Side-chain chemistry of a minibinder against a CdiI immunity protein

The site on this bacterial CdiI immunity protein domain-containing protein poses a problem of mixed chemistry. Acidic and basic side chains lie beside small nonpolar surfaces and exposed backbone, so a binder must cover hydrophobic groups while compensating any polar groups it deprives of water.

Target sequence: MPYYSEIHYWLSTYCNVGSSDQRAVETFVDCETRERVHSLRTQLYAVSQGKYDEEEFIRQLGRERKNRHGSFQAWAKIMLQWIAQYSRN

Starting sequence of the 89-residue minibinder: SSNDSLEEKRAKARRVKIFVEDLLYSENENFSGAENAYRIVKRLLKKLGLYEKIKELEESYEDAEDSAEKQLEAALEAIEKIIEELEAA

Predicted starting complex, target first:
């Protein structure tokens, strides 16, 4: 079962401030290296393909995120769209 | 990214300032916000090559001891100094 260390890092560092996931992604891209952004993209892509533990993701990301987007797969897809939007290199 | 224009760097710094302000004025009394602000501002400083300001931020956090409010104020002061330097360039 993969442990998505970059998703966890993003959650613990950028998501604890009451800002939206979109705003947290924007700040992540603003502040982090290209290599770290690539690592987050790689992990989100795996989630978008269904490669994740549902119970673990409910614990880490919350049922509210799942409900908001319909699935963690859909959440990951929109996260990837936001990263592409905010990445210029 | 080292390829960012000066205007892009200014825009990033202003967005990060807003993010740190949201941490300071959040209703969330979880002090993880101060630690998150520290990490985020240090990463921005590293990304911008402002290594002397990293030392200043570290010293300000040490001086703030256990006070999350003073820590967040130090992070905000650091981002304001980043913006001042970028505007003076």
């Amino acid at each position: 079962m993969p442990y998505y260390s970059e998703i966890h890092y993003w959650l613990s560092t950028y998501c604890n401030v009451g800002s939206s996931d979109q705003r947290a992604v924007e700040t992540f891209v603003d502040c982090e290296t290209r290599e770290r952004v690539h690592s987050l993209r790689t992990q989100l892509y795996a989630v978008s393909q269904g490669k994740y533990d549902e119970e673990e993701f409910i614990r880490q990301l919350g049922r509210e995120r799942k409900n908001r987007h319909g699935s963690f797969q859909a959440w990951a897809k929109i996260m990837l769209q936001w990263i592409a939007q905010y990445s210029r290199n | 990214s080292s390829n960012d224009s000066l205007e892009e760097k200014r825009a990033k710094a202003r967005r990060v300032k807003i993010f740190v302000e949201d941490l300071l004025y959040s209703e969330n009394e979880n002090f993880s916000g101060a630690e998150n602000a520290y990490r985020i501002v240090k990463r921005l400083l590293k990304k911008l090559g402002l290594y002397e300001k990293i030392k200043e931020l570290e010293e300000s956090y040490e001086d703030a001891e256990d006070s999350a409010e003073k820590q967040l104020e130090a992070a905000l002061e650091a981002i304001e100094k980043i913006i001042e330097e970028l505007e003076a360039a």

No experimental measurements were involved, and all structures and effects on binding are computational predictions.

Two binder helices formed the starting interface. On the first, Lys12 and Arg15 met target Asp30, Arg15 also paired with target Glu26, Phe19 lay against target Tyr14 and Thr27, and Asp22 paired with target Arg23. On the second, Asn36, Arg39 and Ile40 gathered around target Thr13, while Arg43 and Lys47 engaged the target segment from Val29 to Glu32. Each variant was made by changing the best design so far and was compared with it.

1. Changing Leu23 to Ile and Gly33 to Phe gave a predicted gain. Neither original residue had a steady contact, whereas both replacements met target Val17 and Phe33 also reached target Asn16. Covering the nonpolar valine probably helped, although the two contributions could not be separated. Both changes were carried forward.

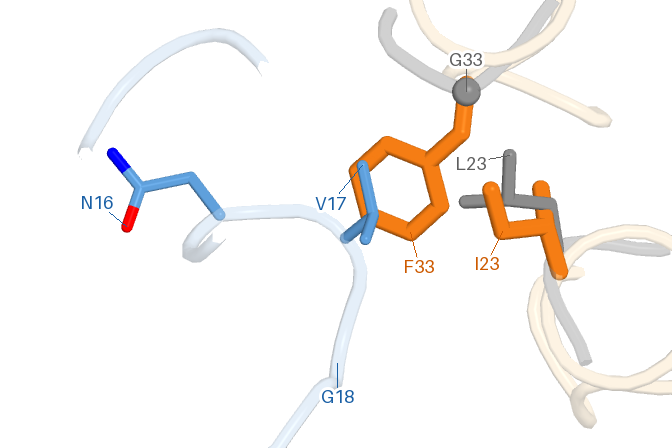
Gly33 to Phe and Leu23 to Ile near target Asn16, Val17 and Gly18, with old side chains gray, new ones orange and target residues blue. Only one of the repeated predictions is pictured each time, with dashes for its possible hydrogen bonds; the text counts only contacts that most of the models share.

2. Arg15 to Lys, Phe33 to Tyr, Arg43 to Lys and Leu44 to Ile were together predicted to diminish binding greatly. The lysines preserved the salt bridges, and Tyr33 added a hydrogen bond to the backbone of target Asn16. However, binder Val16, Phe19 and Lys47 lost their packing against target Cys31, Arg23 and Glu32, respectively, suggesting that even conservative changes can disturb neighbouring contacts.

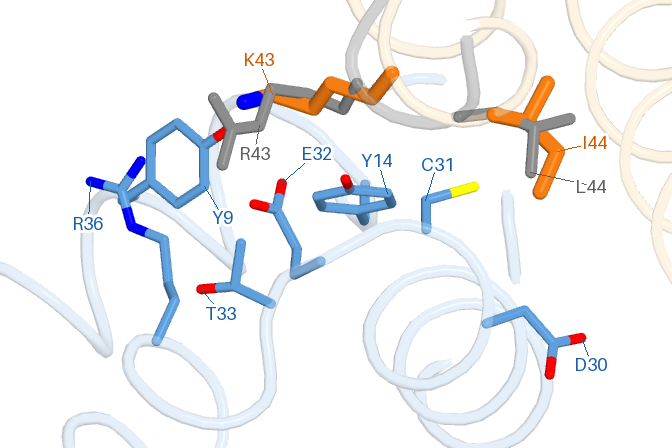
Arg43 to Lys and Leu44 to Ile near target Cys31, Glu32 and Arg36.

3. Glu21 to Ala with Arg39 to Ile was predicted to boost binding. Arg39 had by now only grazed target Thr13, whereas Ile39 rested against both Thr13 and Tyr9 of the target. A compact hydrocarbon plausibly suited their methyl group and ring better than a flexible cation did. Position 21 had no steady contact in either form. Both changes were kept.

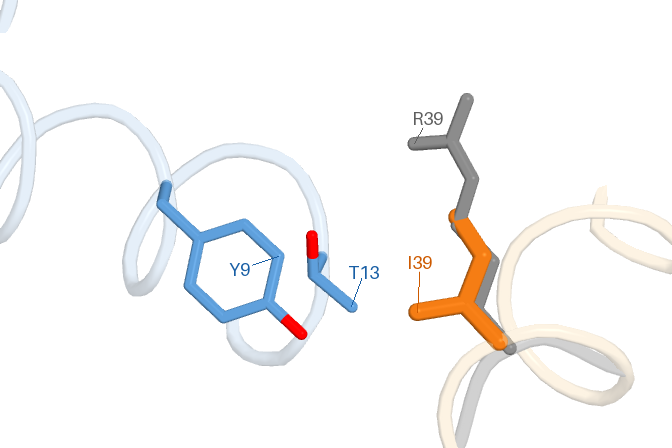
Arg39 to Ile beside target Tyr9 and Thr13.

4. Combining Asn3 to Asp, Phe33 to Met, Arg43 to His and Leu44 to Val produced a large predicted loss. His43 replaced the salt bridge to target Glu32 with a hydrogen bond, and Met33 did not reach target Asn16. Either could have mattered. Val44 still met target Cys31, and loop position 3 remained peripheral.

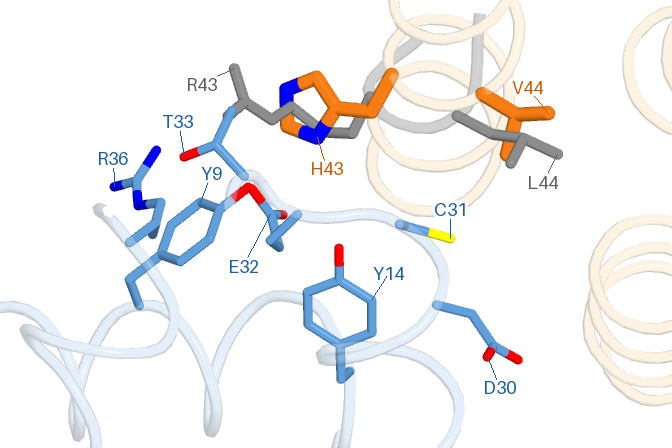
Arg43 to His and Leu44 to Val near target Cys31, Glu32 and Arg36.

5. Glu8 to Met and Val16 to Ala, both on the first helix, led to a large predicted loss. Position 8 had no steady contact before or after, but Ala16 lacked the valine's contact with target Cys31, which binder Arg43 also lost. Poorer coverage of this fairly hydrophobic cysteine was the likelier cause.

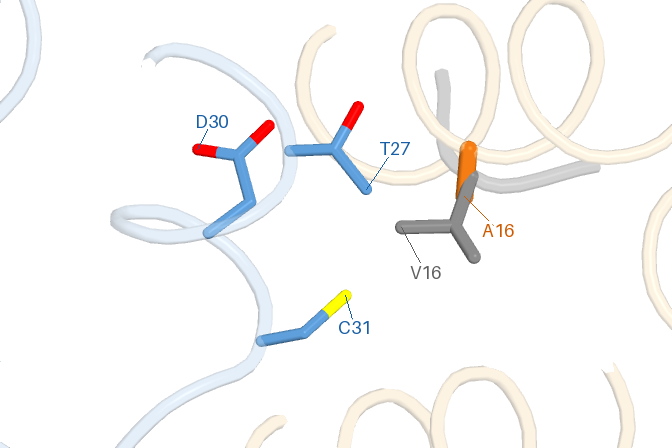
Val16 to Ala near target Thr27, Asp30 and Cys31.

6. The variant with Glu8 to Asp, Arg15 to Ser, Ile40 to Arg and Arg43 to Lys showed a large predicted loss. Ser15 gave up the salt bridges to target Glu26 and Asp30, the binder shifted, and Val16 and Phe19 lost packing. Arg40 gained hydrogen bonds to target Tyr9 and Tyr14 and a salt bridge to target Glu32, which evidently did not compensate.

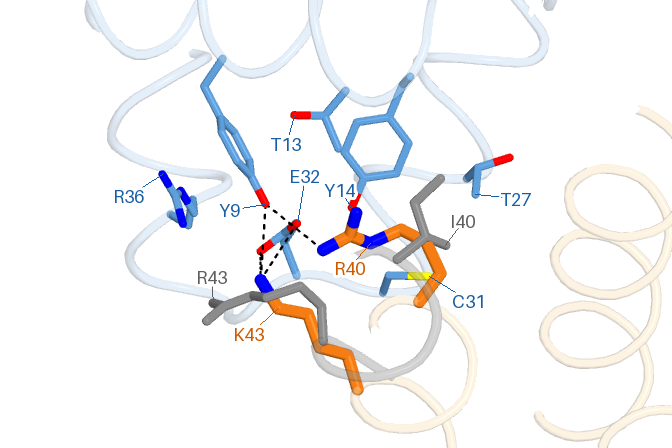
Arg43 to Lys and Ile40 to Arg among target Tyr9, Tyr14, Cys31 and Glu32.

7. Phe19 to Ile and Phe33 to Ser were predicted to diminish binding sharply. The Phe19 ring had spanned target Tyr14, Val17, Ser19, Arg23 and Thr27, of which isoleucine reached only Val17 and Thr27. Ser33 made no steady contact, and binder Asp22 lost its salt bridge. The smaller side chains probably left too much surface uncovered.

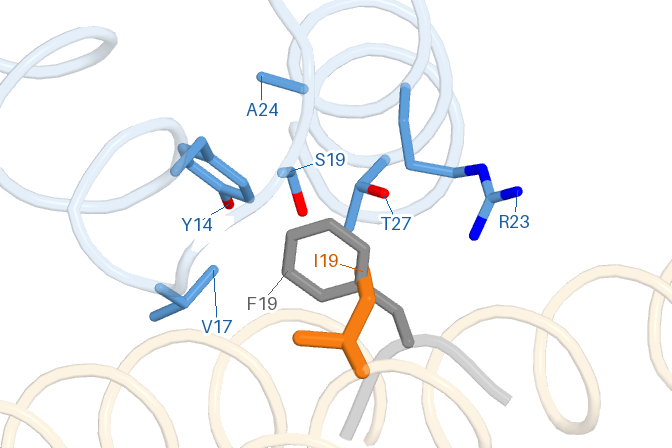
Phe19 to Ile among target Tyr14, Val17, Ser19, Arg23 and Thr27.

8. Arg15 to His together with Ile40 to Thr brought a large predicted loss. The complex could not be modelled reliably, so the new contacts were unknown. Histidine, being shorter and mostly neutral, would be expected to pair poorly with target Glu26 and Asp30, and threonine offers less hydrocarbon to target Tyr14.

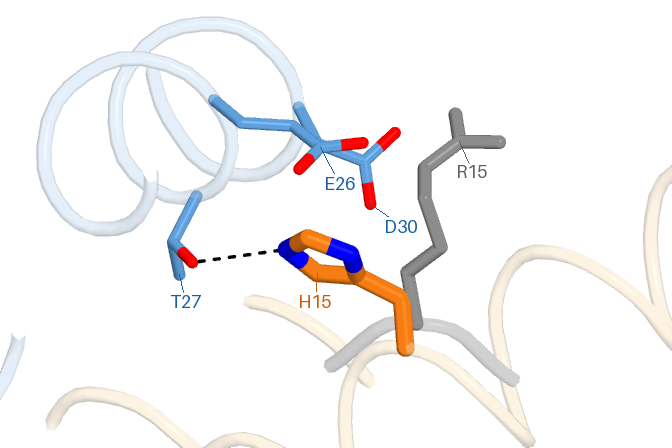
Arg15 to His near target Glu26, Thr27 and Asp30.

9. Glu35 to Ala and Leu45 to Gln left predicted binding essentially unchanged. Both positions lay on the second helix, but neither steadily touched the target before or after, which fitted the neutral result. The changes were not kept.

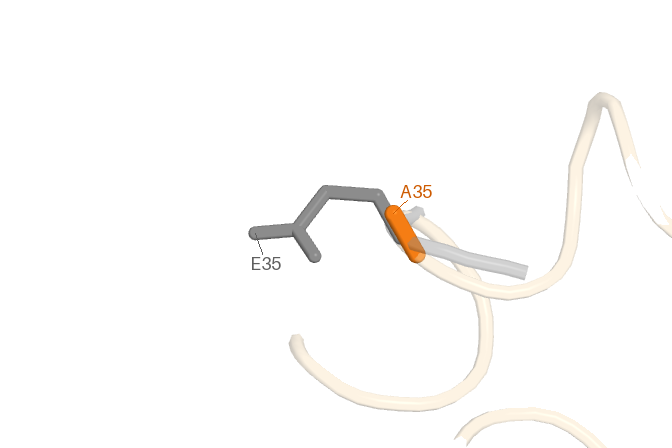
Glu35 to Ala, with no target residue close enough to be drawn.

10. With Phe19 to His and Arg43 to Leu, the predicted loss was large. His19 formed hydrogen bonds to target Thr27 and the backbone of target Tyr14, but no longer covered target Val17 or Ser19. Leu43 only brushed the surface and could not form the salt bridge to target Glu32. The new polar bonds apparently did not repay these losses.

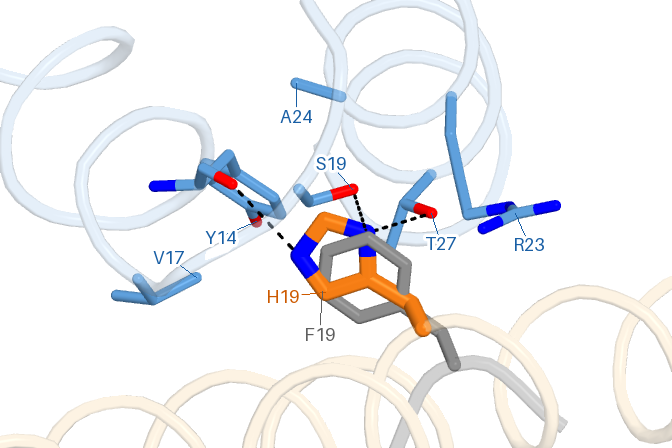
Phe19 to His among target Tyr14, Val17, Arg23, Ala24 and Thr27.

11. Phe33 to Val and Ile39 to Ser were predicted to diminish binding. Val33 retained target Val17 but not Asn16, and Ser39 lost the packing against target Tyr9 and Thr13. Binder Arg43 picked up contacts with that tyrosine, but the reduced nonpolar coverage seemed to matter more.

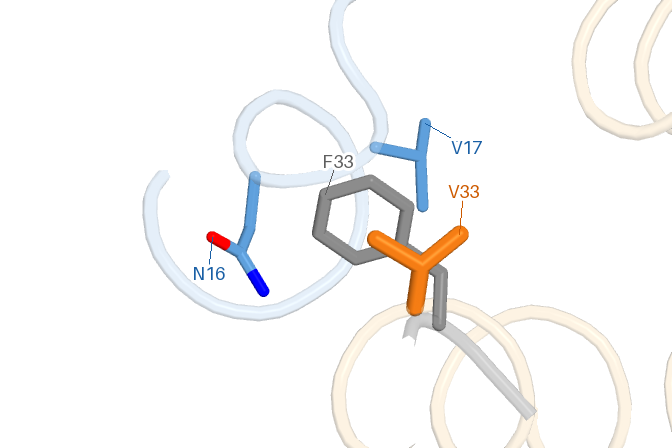
Phe33 to Val beside target Asn16 and Val17.

12. Changing Lys12 to Pro and Asn36 to Asp resulted in a large predicted loss. Pro12 still touched target Asp30, but proline tends to distort helices. Asp36 bonded to target Asn16 in place of the backbone of target Ser12 and Thr13, plausibly because a carboxylate cannot donate hydrogen bonds to carbonyls.

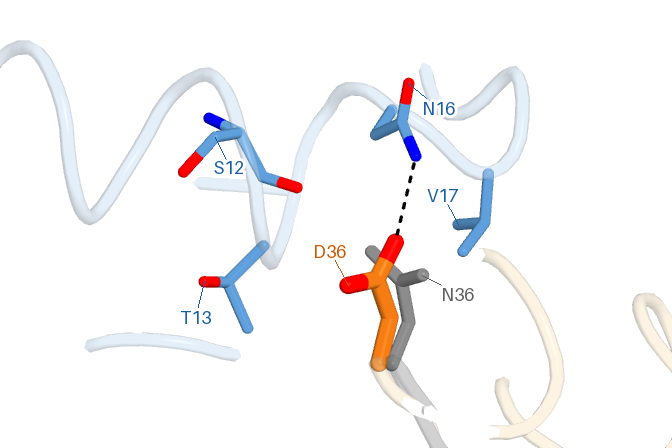
Asn36 to Asp near target Ser12, Thr13, Asn16 and Val17.

13. Ile40 to His with Arg43 to Tyr was predicted to diminish binding severely. No dependable model of the complex emerged, so new contacts could not explain the result. The original residues had supplied nonpolar packing on target Tyr14 and a salt bridge to target Glu32, roles that these polar rings may have filled poorly.

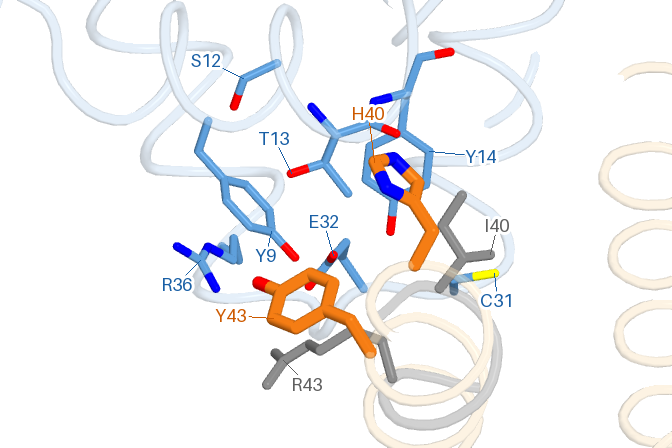
Arg43 to Tyr and Ile40 to His, laid onto the earlier design's pose, near target Tyr9, Tyr14, Cys31 and Glu32.

14. Arg15 to His and Phe33 to Trp gave a large predicted loss. Trp33 preserved the contacts with target Asn16 and Val17, whereas His15 scarcely reached target Glu26 and Asp30. The missing salt bridges were the more evident explanation, though a cost from the larger ring could not be excluded.

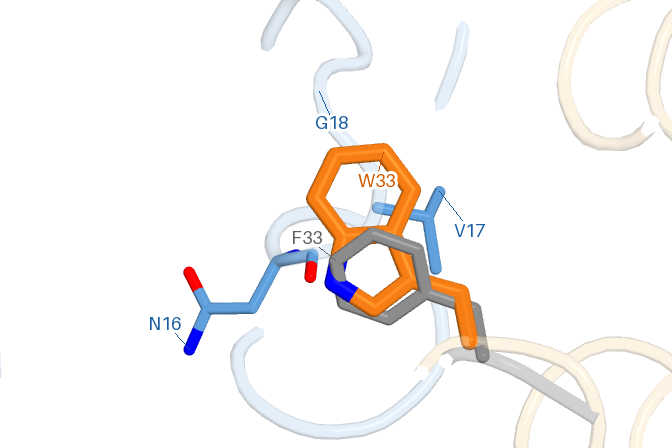
Phe33 to Trp beside target Asn16, Val17 and Gly18.

15. For Glu8 to Arg and Asn36 to Tyr, the outcome was a predicted loss. Arg8 gained a hydrogen bond to the backbone of target Asn89. Tyr36 lay against target Ser12, Thr13 and Val17 but lacked the asparagine's backbone hydrogen bonds, suggesting that bulk was a poor substitute for a well-placed donor.

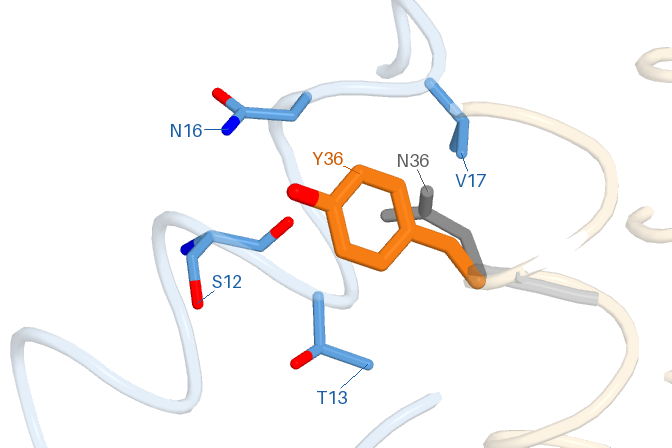
Asn36 to Tyr near target Ser12, Thr13, Asn16 and Val17.

16. Glu8 to Gln, Arg14 to Val, Asn36 to Ser and Ile82 to Ala together yielded a predicted gain. Ser36 kept the hydrogen bonds to the backbone of target Ser12 and Thr13, and both it and binder Ile40 now packed against that threonine, perhaps because a smaller donor allowed a closer fit. Gln8 only grazed target Asn89, and binder positions 14 and 82 had no steady contact. No change could be credited alone, and all four were carried forward.

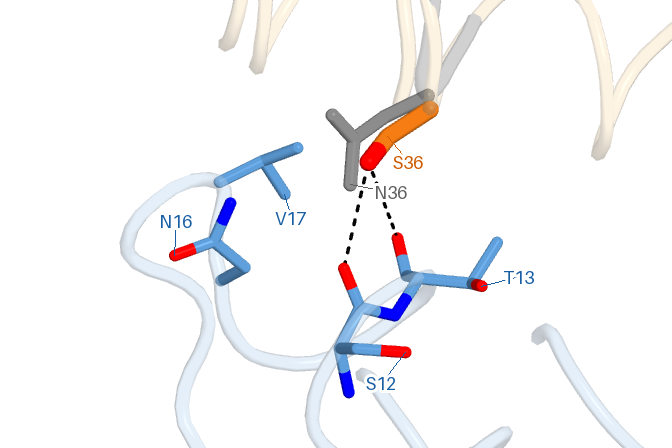
Asn36 to Ser near target Ser12, Thr13, Asn16 and Val17.

17. Phe19 to Gln and Leu44 to Val were predicted to diminish binding greatly. The binder could not be placed with confidence, leaving any explanation tentative. A flexible amide would probably replace the ring's broad packing poorly, and valine offers less reach toward target Cys31.

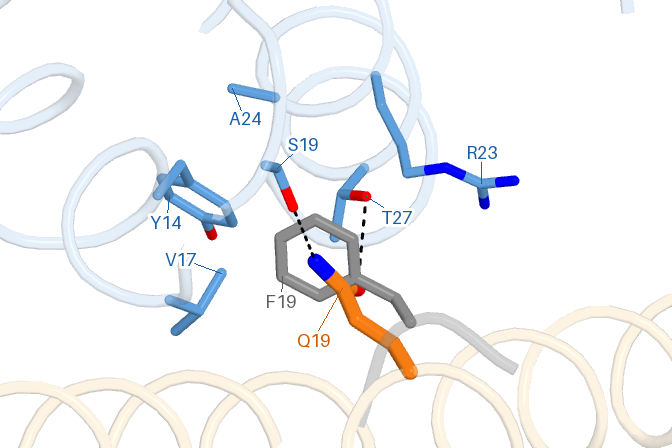
Phe19 to Gln among target Val17, Ser19, Arg23 and Thr27.

18. Leu44 to Gly and Lys47 to Pro incurred a large predicted loss. Both new residues merely skimmed target Cys31, and the lysine's hydrogen bonds to the backbone of target Val29, Asp30 and Glu32 disappeared. Glycine and proline may also have destabilised the second helix.

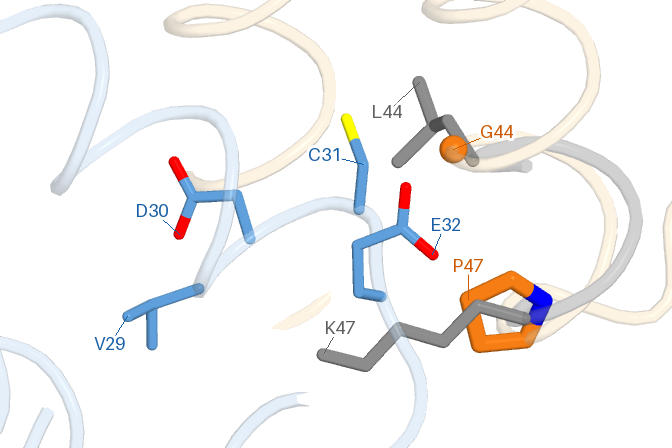
Lys47 to Pro and Leu44 to Gly near target Val29, Asp30, Cys31 and Glu32.

The best design overall was variant 16, which also carried the changes from variants 1 and 3. It showed a large predicted gain over the start, and its interface was modelled with confidence.

Final sequence: SSNDSLEQKRAKAVRVKIFVADILYSENENFSFAESAYIIVKRLLKKLGLYEKIKELEESYEDAEDSAEKQLEAALEAIEKAIEELEAA

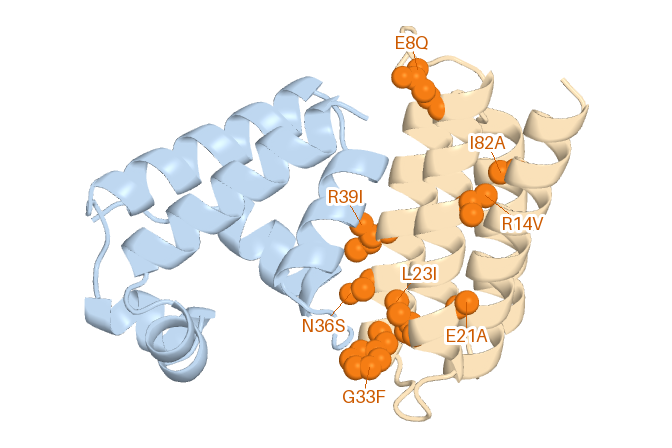
The whole final complex, with the target pale blue, the binder pale orange and side chains that differ from the start as orange spheres.

The predictions favored a nonpolar centre bordered by specific polar contacts, although every variant combined changes and individual preferences remain inferences. At the centre, they favored a broad ring, Phe19, across target Val17, Ser19, Arg23 and Thr27, with Ile23 and Phe33 also covering that valine. Aliphatic side chains completed the surface: Val16 and Leu44 on target Cys31, and Ile39 and Ile40 on target Tyr9, Thr13 and Tyr14.

At the border, the predictions favored Arg15 against target Glu26 and Asp30, Arg43 against target Glu32, Lys47 on the nearby target backbone, and a small hydrogen-bond donor such as Ser36 at the backbone of target Ser12 and Thr13. They disfavored variants that replaced either arginine or either phenylalanine, even with a close relative, made the central side chains smaller or polar, put an acid or a bulky ring at binder position 36, or introduced proline or glycine into the contacting helices.